The starting design was a 65-residue minibinder set against a cyanobacterial protein containing a putative restriction endonuclease domain.

Target sequence: MNTSVIVDPSAKISSWRHATWNEYLERVENLSENERVFFNLDTIWIDMGNEGINHSRFNELFSLLLFVWFSRQSDVKFDLLGGCVIEKPQTQSAAPDKVLYVGGNSPKWKSGEPRRVNLDLWRVPDLVAEIADTTLAIDLDEKKQLYLALGIPEYWVIDVKGKQVLAFRLVDRKYEQCPESLVLTGLPIELLEQTLERMDNENGNAALWFAAQIQNLPIETK

Starting binder sequence: MIVMSAFSEADRELLSDWWYASYAARKRGERVSPDHPVVQELHRRLPQYSDEWFDALEERLMGSR

This is the structural model for those sequences.
């Protein structure tokens, strides 16, 4: 069987293009430090990694917010992975900005294995998120379709320019917007949006404000 | 079905502007006006796509109702 490989790994890719799984494997094994790769069935997209200060600030904000949320729930296990490749072999691959596992059984790595999460062996993340500074249209279209195909129960698009959080839950093989997180049970999405309004060019103060607000929420477990 | 990455960056920016207007209108229980400048610019720059096509795109991007 002939395999095709991408012969010009330095080529800039700004759109999804046709590729086989084997071509994806060659590319993912040879990514440069800032590149992320996405694959869906017979198409590949390489994000060339020109993320800026806005993406970084909001990306780190959400790490803080997720930690603060679970810090009040000492009985709840969670594991947060950012930029980690998750793979459904032969069909899909993605590297979401946020990958969240809640309730244990997060992926484990063993020496000698690829550093990519194999979704034939490990459950899908409970939640993934994308920080959408310059990529909002793709995050709402191709990436949402990819996460839907992987069966991710909850997907957030953090709209940096619009200061919105579009939260989608998986219902009957479709994503529906939800006003409250299912994974962060009891968290109104509006509260996340209010937190974005308080950034004032510093995510630390916004995270502290969020921490204070969630003290007033009912403690709810599934 | 044409996906968002198939558009040029300039056209994606226009479609994003339209999406913001549509989303804001939907939050008010409305539809974006056909007279809205962004809708008029969509028809000028992307005349090959019908109103029905834009309606389907809006539903795809916003998720099920």
């Amino acid at each position: 069987m002939n395999t095709s490989v991408i012969v010009d790994p330095s080529a800039k890719i700004s759109s999804w293009r046709h590729a086989t799984w084997n071509e994806y494997l060659e590319r993912v094994e040879n990514l440069s430090e800032n590149e992320r790769v996405f694959f869906n069935l017979d198409t590949i997209w390489i994000d060339m990694g020109n993320e800026g200060i806005n993406h970084s600030r909001f990306n780190e904000l959400f790490s803080l917010l997720l930690f603060v949320w679970f810090s009040r729930q000492s009985d709840v296990k969670f594991d947060l992975l950012g930029g980690c490749v998750i793979e459904k072999p032969q069909t899909q691959s993605a590297a979401p900005d946020k990958v969240l596992y809640v309730g244990g059984n997060s992926p484990k790595w063993k020496s000698g294995e690829p550093r990519r999460v194999n979704l034939d062996l490990w459950r899908v993340p409970d939640l993934v998120a994308e920080i959408a500074d310059t990529t909002l249209a793709i995050d709402l279209d191709e990436k949402k379709q990819l996460y839907l195909a992987l069966g991710i129960p909850e997907y957030w698009v953090i709209d940096v320019k619009g200061k919105q959080v579009l939260a989608f839950r998986l219902v009957d093989r479709k994503y529906e917007q939800c006003p409250e997180s299912l994974v962060l049970t009891g968290l109104p999405i509006e509260l996340l949006e209010q937190t974005l309004e308080r950034m004032d060019n510093e995510n630390g103060n916004a995270a502290l404000w969020f921490a204070a607000q969630i003290q007033n929420l009912p403690i709810e477990t599934k | 079905m044409i996906v968002m990455s198939a558009f040029s960056e300039a056209d994606r920016e226009l479609l994003s502007d339209w999406w913001y207007a549509s989303y804001a209108a939907r939050k008010r229980g409305e539809r974006v006006s056909p007279d809205h400048p962004v809708v008029q610019e969509l028809h000028r720059r992307l005349p090959q796509y019908s109103d029905e096509w834009f309606d389907a795109l809006e539903e795809r991007l916003m998720g099920s109702r």

The binder's N-terminal loop, through V3, M4 and S5, lay along the target helix bearing A137, D141 and E142. Its first helix presented W19, Y20 and Y23 to a patch of target leucines (L136, L140 and L166) and their polar neighbours, while its third helix brought R60 and L61 against target D141.

Every structure below, and every gain, loss or tie, was estimated by computation rather than measured. Each step made one or more swaps in the template, meaning the best binder up to that point.

The first step was M4K. Binder M4 rested on target A137 and D141, with backbone hydrogen bonds to D141 and E142. Predicted binding deteriorated after the swap, and the template was kept. No reliable pose emerged, but the site probably valued methionine's nonpolar packing over a positive charge, despite the acidic residues nearby.

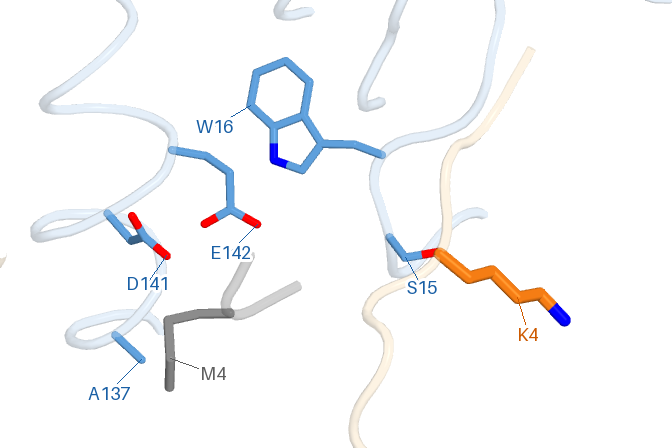
M4K overlaid on the template's pose, with the old side chain gray, the new one orange and target S15, W16, A137, D141 and E142 blue. Here and below, any dashes link polar atoms that lie close in one sampled model; a bond that most other predictions lack is treated as absent in the text.

L61Q changed a third-helix leucine that lay against target L140 and D141 and hydrogen-bonded through its backbone to K144. This variant was a weaker predicted binder than the template. Its placement was uncertain, although a polar amide would plausibly be a poorer partner for target L140.

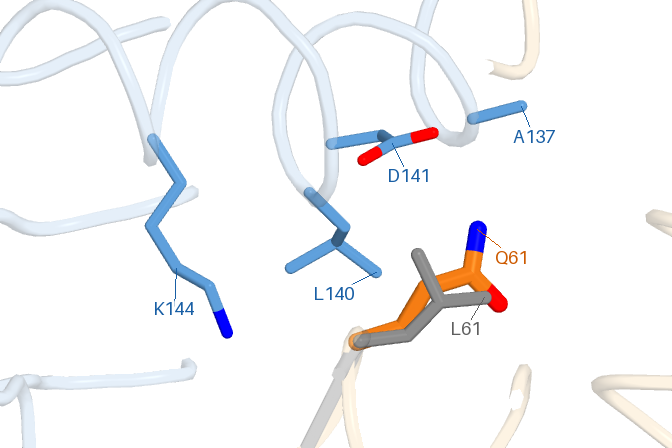
L61Q beside target A137, L140, D141 and K144.

M4Y/S5E altered two loop residues. Binder M4 covered target A137 and D141, while S5 touched target S15, W16 and I138 and hydrogen-bonded to E142 and the W16 backbone. Relative to the template, the pair greatly weakened the modelled association, leaving no dependable pose. Glutamate may have been repelled by target E142, or tyrosine may have been too bulky; the effects could not be separated.

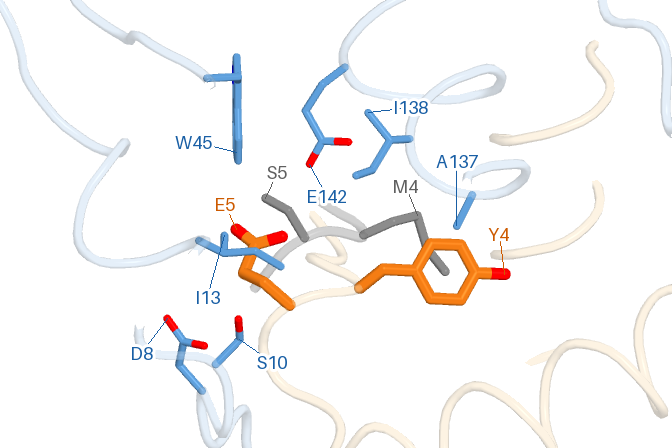
M4Y/S5E with surrounding target residues, including A137, I138 and E142.

S64R replaced a serine in the C-terminal loop whose backbone hydrogen-bonded to that of target Y175. Predicted binding remained comparable, so the swap was not kept. The arginine only grazed target E176 and Q177, suggesting that its charge found little use. Elsewhere, binder Y20 gained a hydrogen bond to the target G162 backbone, and binder Y23 left target L166.

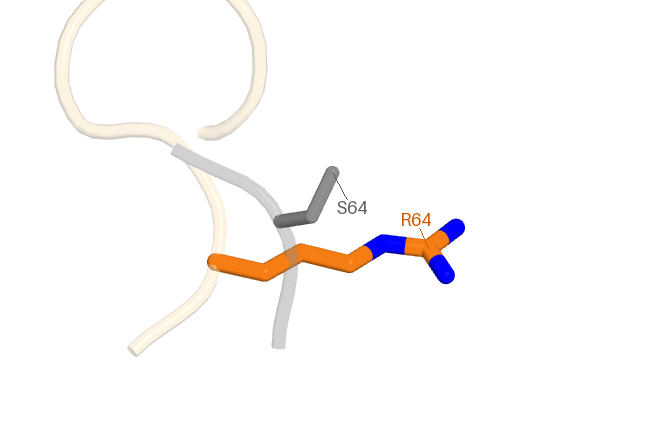
S64R, with the template laid onto the new pose and no target residue near enough to draw.

V3R/W19F changed a loop valine touching target E142 and a first-helix tryptophan lying on target L136, L140 and L166. The result was a stronger predicted binder and became the template. Binder R3 formed a salt bridge with target D141 and leaned on E142 and Q145, while the smaller F19 retained target L140 and L166. Binder R12 and S16 reached target A137 and L136, respectively, and binder K27 paired with target E193, although binder Y20 lost target L136 and D159. Either charge pairing on the acidic helix or a better-fitting ring could have supplied the gain.

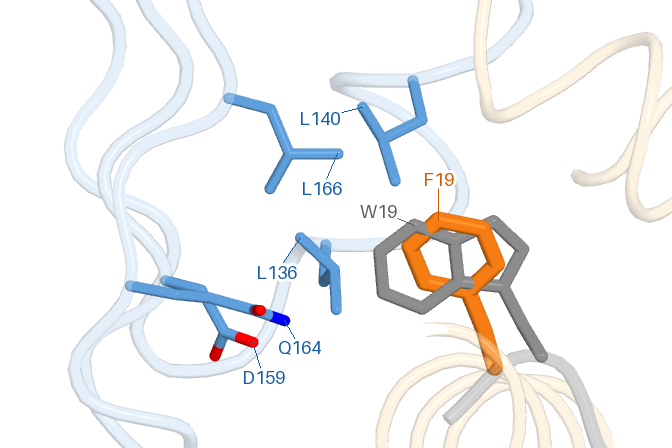
W19F among target L136, L140, D159, Q164 and L166.

R60K/R65E came next. Binder R60 made a salt bridge with target D141 and a backbone hydrogen bond to K144, while the terminal R65 brushed target E176. The pair left the computed association essentially unaltered and was not adopted. Lysine preserved both interactions and E65 made no lasting contact, suggesting that either positive residue could serve at position 60.

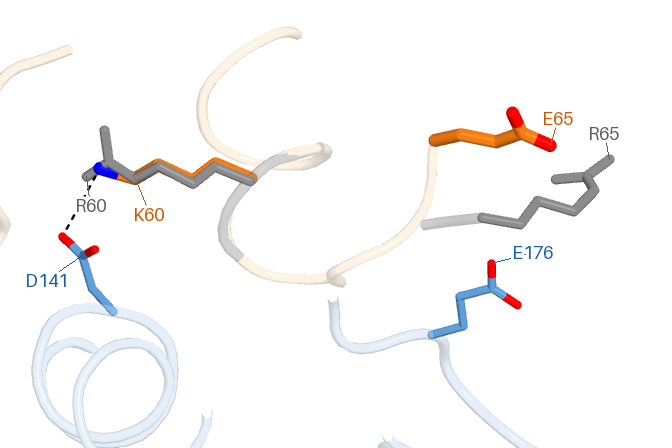
R60K/R65E with target D141 and E176.

E9W/Y23L altered the first helix, where E9 formed a salt bridge with target K12, and Y23 lay across target Q164, L166 and Q177, hydrogen-bonding to the last. Predicted binding deteriorated sharply. Binder W9 touched target S10 instead, and L23 reached only target Q164. Binder Y20 regained target D159, but binder R12 and S16 lost their packing. Removing a salt bridge and a broad aromatic contact probably outweighed the gains, though neither swap could be blamed alone.

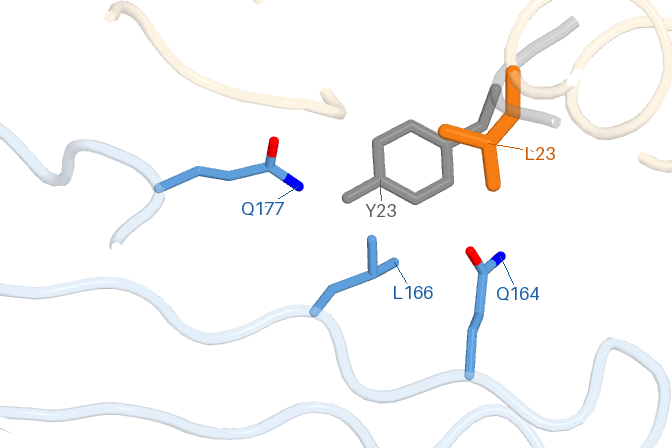
Y23L beside target Q164, L166 and Q177.

F19Y added a hydroxyl to the binder ring resting on target L140 and L166. The variant was a far weaker predicted binder than the template. Tyrosine touched both leucines and also target L136, and binder Y20 recovered target L136 and D159, while binder R12, S16 and Y23 each lost some packing. A likely explanation was the cost of burying a hydroxyl among leucines, whose side chains cannot replace its hydrogen bonds to water.

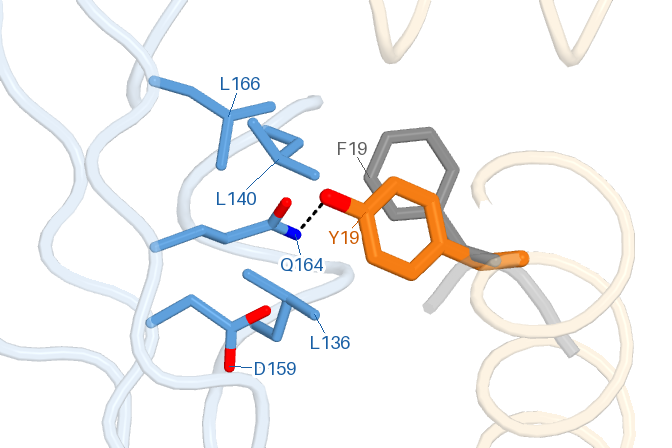
F19Y among target L136, L140, D159, Q164 and L166.

M4R/L61P replaced the methionine on target A137 and D141 and the leucine on target L140 and D141. Relative to the template, it greatly weakened the predicted association. The binder could not be placed with confidence. Both swaps presumably disturbed nonpolar packing, and proline, which lacks a backbone NH, may also have disrupted the third helix.

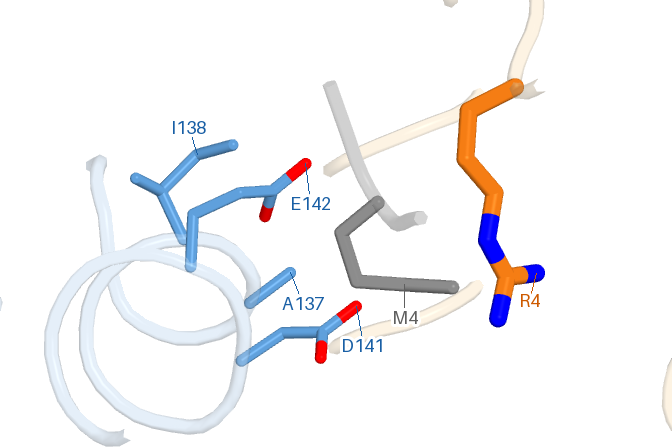
M4R overlaid on the template's pose, near target A137, I138, D141 and E142.

G63R/S64R changed two loop residues that only skimmed the target, G63 near target K144, F168 and Y175, and S64 near Y175 and E176. Computed binding remained comparable, and the template stood. Binder R63 lay on target Y175 and made a backbone hydrogen bond with Q177, but approached the like charge of K174. Binder R65 paired with target E176, whereas binder F19 moved from target L140 and L166 to A137, and binder R60 lost its bond to target K144. Gains and losses apparently cancelled.

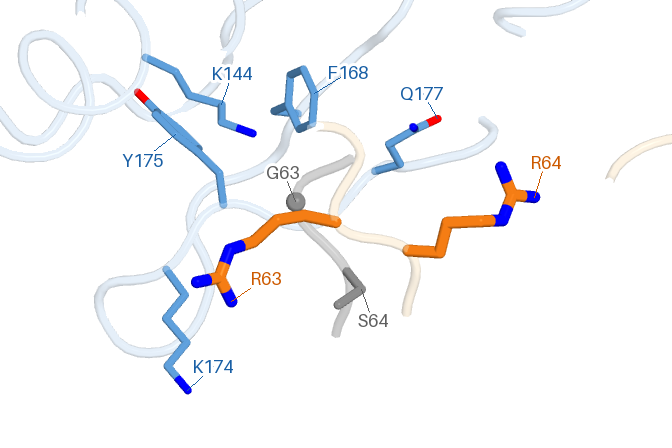
G63R/S64R with target K144, F168, K174, Y175 and Q177.

S64P replaced that same serine, still in faint contact with target Y175 and E176. This gave a stronger predicted binder, which became the template. Proline settled against target E176. Binder F19 and Y20 engaged target L136, and Y20 regained its hydrogen bond to target D159, while binder R12 and S16 lost packing. Because proline restricts the backbone, it may have steadied the tail in a way that flexible arginine had not.

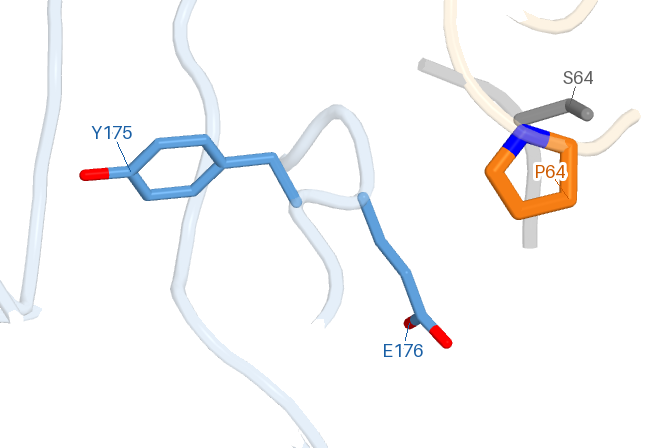
S64P beside target Y175 and E176.

R12Y exchanged a first-helix arginine that now only brushed target A137. The swap greatly weakened the modelled association and yielded no trustworthy pose. So slight a contact did not explain the loss, although a rigid ring may have fitted poorly where arginine could bend away.

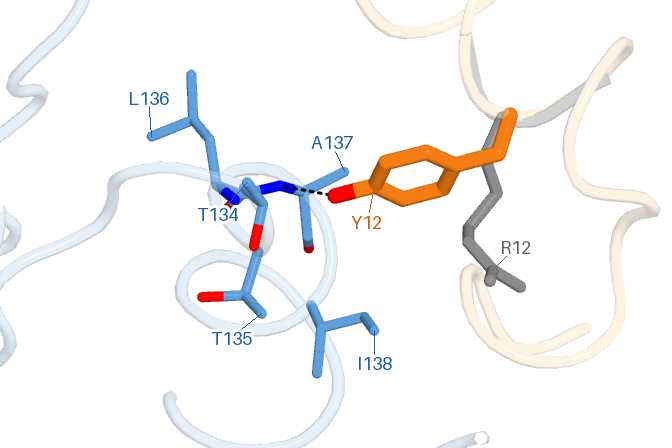
R12Y near target T134, T135, L136, A137 and I138.

K27Q changed a first-helix lysine hydrogen-bonded to target Q164. Predicted binding deteriorated markedly. Glutamine held no persistent contact, and binder Y23 lost its packing against target Q177. Lysine's reach and charge probably both mattered, since it had also paired with target E193 in an earlier template.

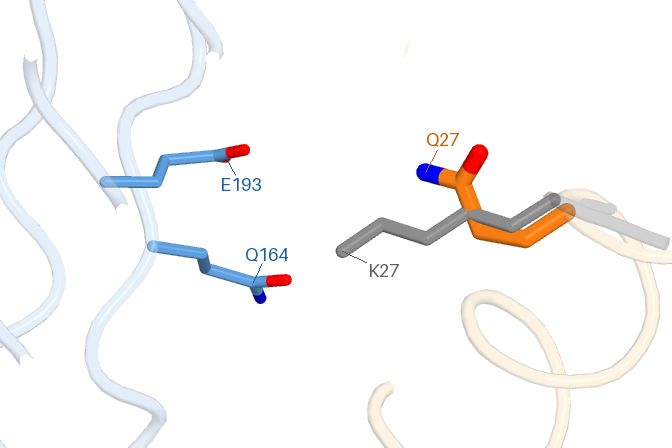
K27Q with target Q164 and E193.

S5F/L61D replaced the loop serine hydrogen-bonded to target E142 and the leucine against target L140 and D141. The variant was a far weaker predicted binder, with no well-defined pose. Phenylalanine could not supply serine's side-chain hydrogen bond, and aspartate would put a negative charge beside target D141. Either could have caused the decline.

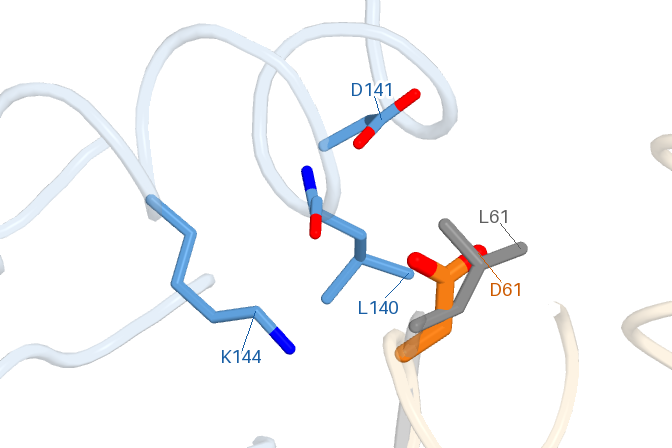
L61D overlaid on the template's pose, beside target L140, D141 and K144.

S16V altered a first-helix serine that had no stable contact with the target. Relative to the template, it greatly strengthened the predicted association and was carried forward. Valine lightly touched target L136 and A137, while binder R3 and R12 regained packing against target Q145 and A137, respectively. These modest contacts did not fully explain so large a gain. A small nonpolar group may simply have suited the edge of the leucine patch better than a hydroxyl.

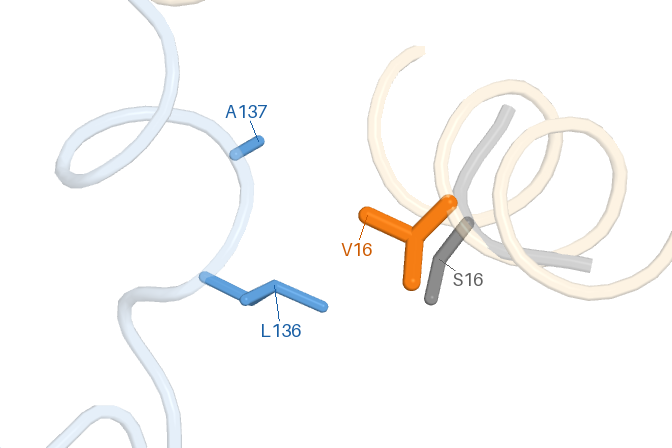
S16V beside target L136 and A137.

F19Y/Y23L revisited two swaps on this new template, where F19 lay on target L136, L140 and L166, and Y23 spanned target Q164, L166 and Q177. Predicted binding deteriorated. Binder Y19 kept the leucine contacts, but L23 retained only target Q164 and lacked the hydrogen bond to Q177. The result was consistent with a penalty for the added hydroxyl, the shortened side chain or both.

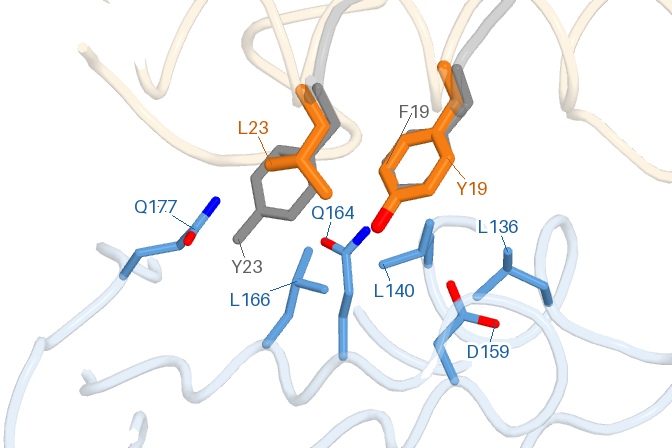
F19Y/Y23L among target L136, L140, D159, Q164, L166 and Q177.

L61P, now made alone, changed the leucine that sat on target L140 and D141 with its backbone bonded to K144. It gave a far weaker predicted binder than the template. The pose shifted, bringing proline against target K174. Binder F19 traded target L136 for F168, and binder Y23 left target Q164. As with glutamine at this position, the loss suggested that leucine's packing helped seat the binder, and proline may have distorted the helix as well.

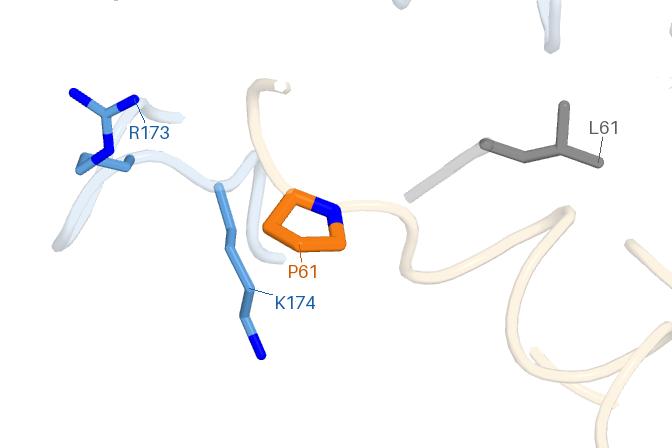
L61P near target R173 and K174, with the template laid onto the new pose.

The best design overall carried V3R/S16V/W19F/S64P. Its predicted binding was far better than that of the start, and its interface was modelled with confidence.

Final binder sequence: MIRMSAFSEADRELLVDWFYASYAARKRGERVSPDHPVVQELHRRLPQYSDEWFDALEERLMGPR

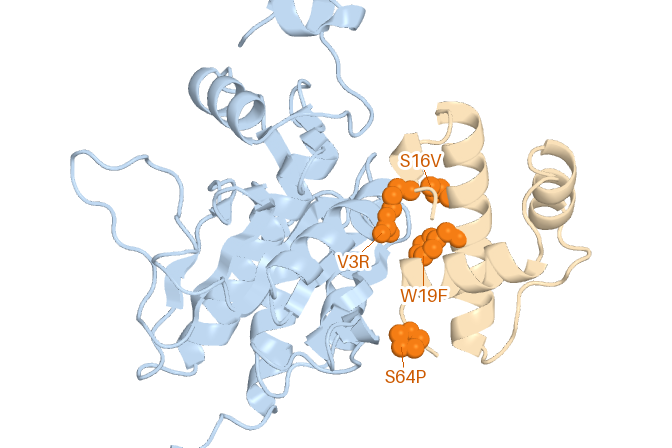
The final complex, with the target pale blue, the binder pale orange and side chains that differ from the start shown as orange spheres.

Taken together, the predictions favored a nonpolar centre over target L136, A137, L140 and L166. The binder supplied it with methionine at 4, valine at 16, phenylalanine at 19 and leucine at 61. Around that centre, they favored designs with hydrogen bonds from binder S5 to target E142, Y20 to target D159, Y23 to target Q177 and K27 to target Q164. Positive side chains at binder positions 3 and 60 complemented target D141, although R3 was introduced only together with F19. In the tail, proline at 64 was preferred, while extra arginines brought no net benefit.

The predictions argued against polar residues or proline at binder position 61, a positive charge at 4, tyrosine at 12 or 19, and glutamine at 27. They also disfavored acidic or bulky residues at 5, tryptophan at 9 and leucine at 23, with less certainty because those swaps were made only in pairs.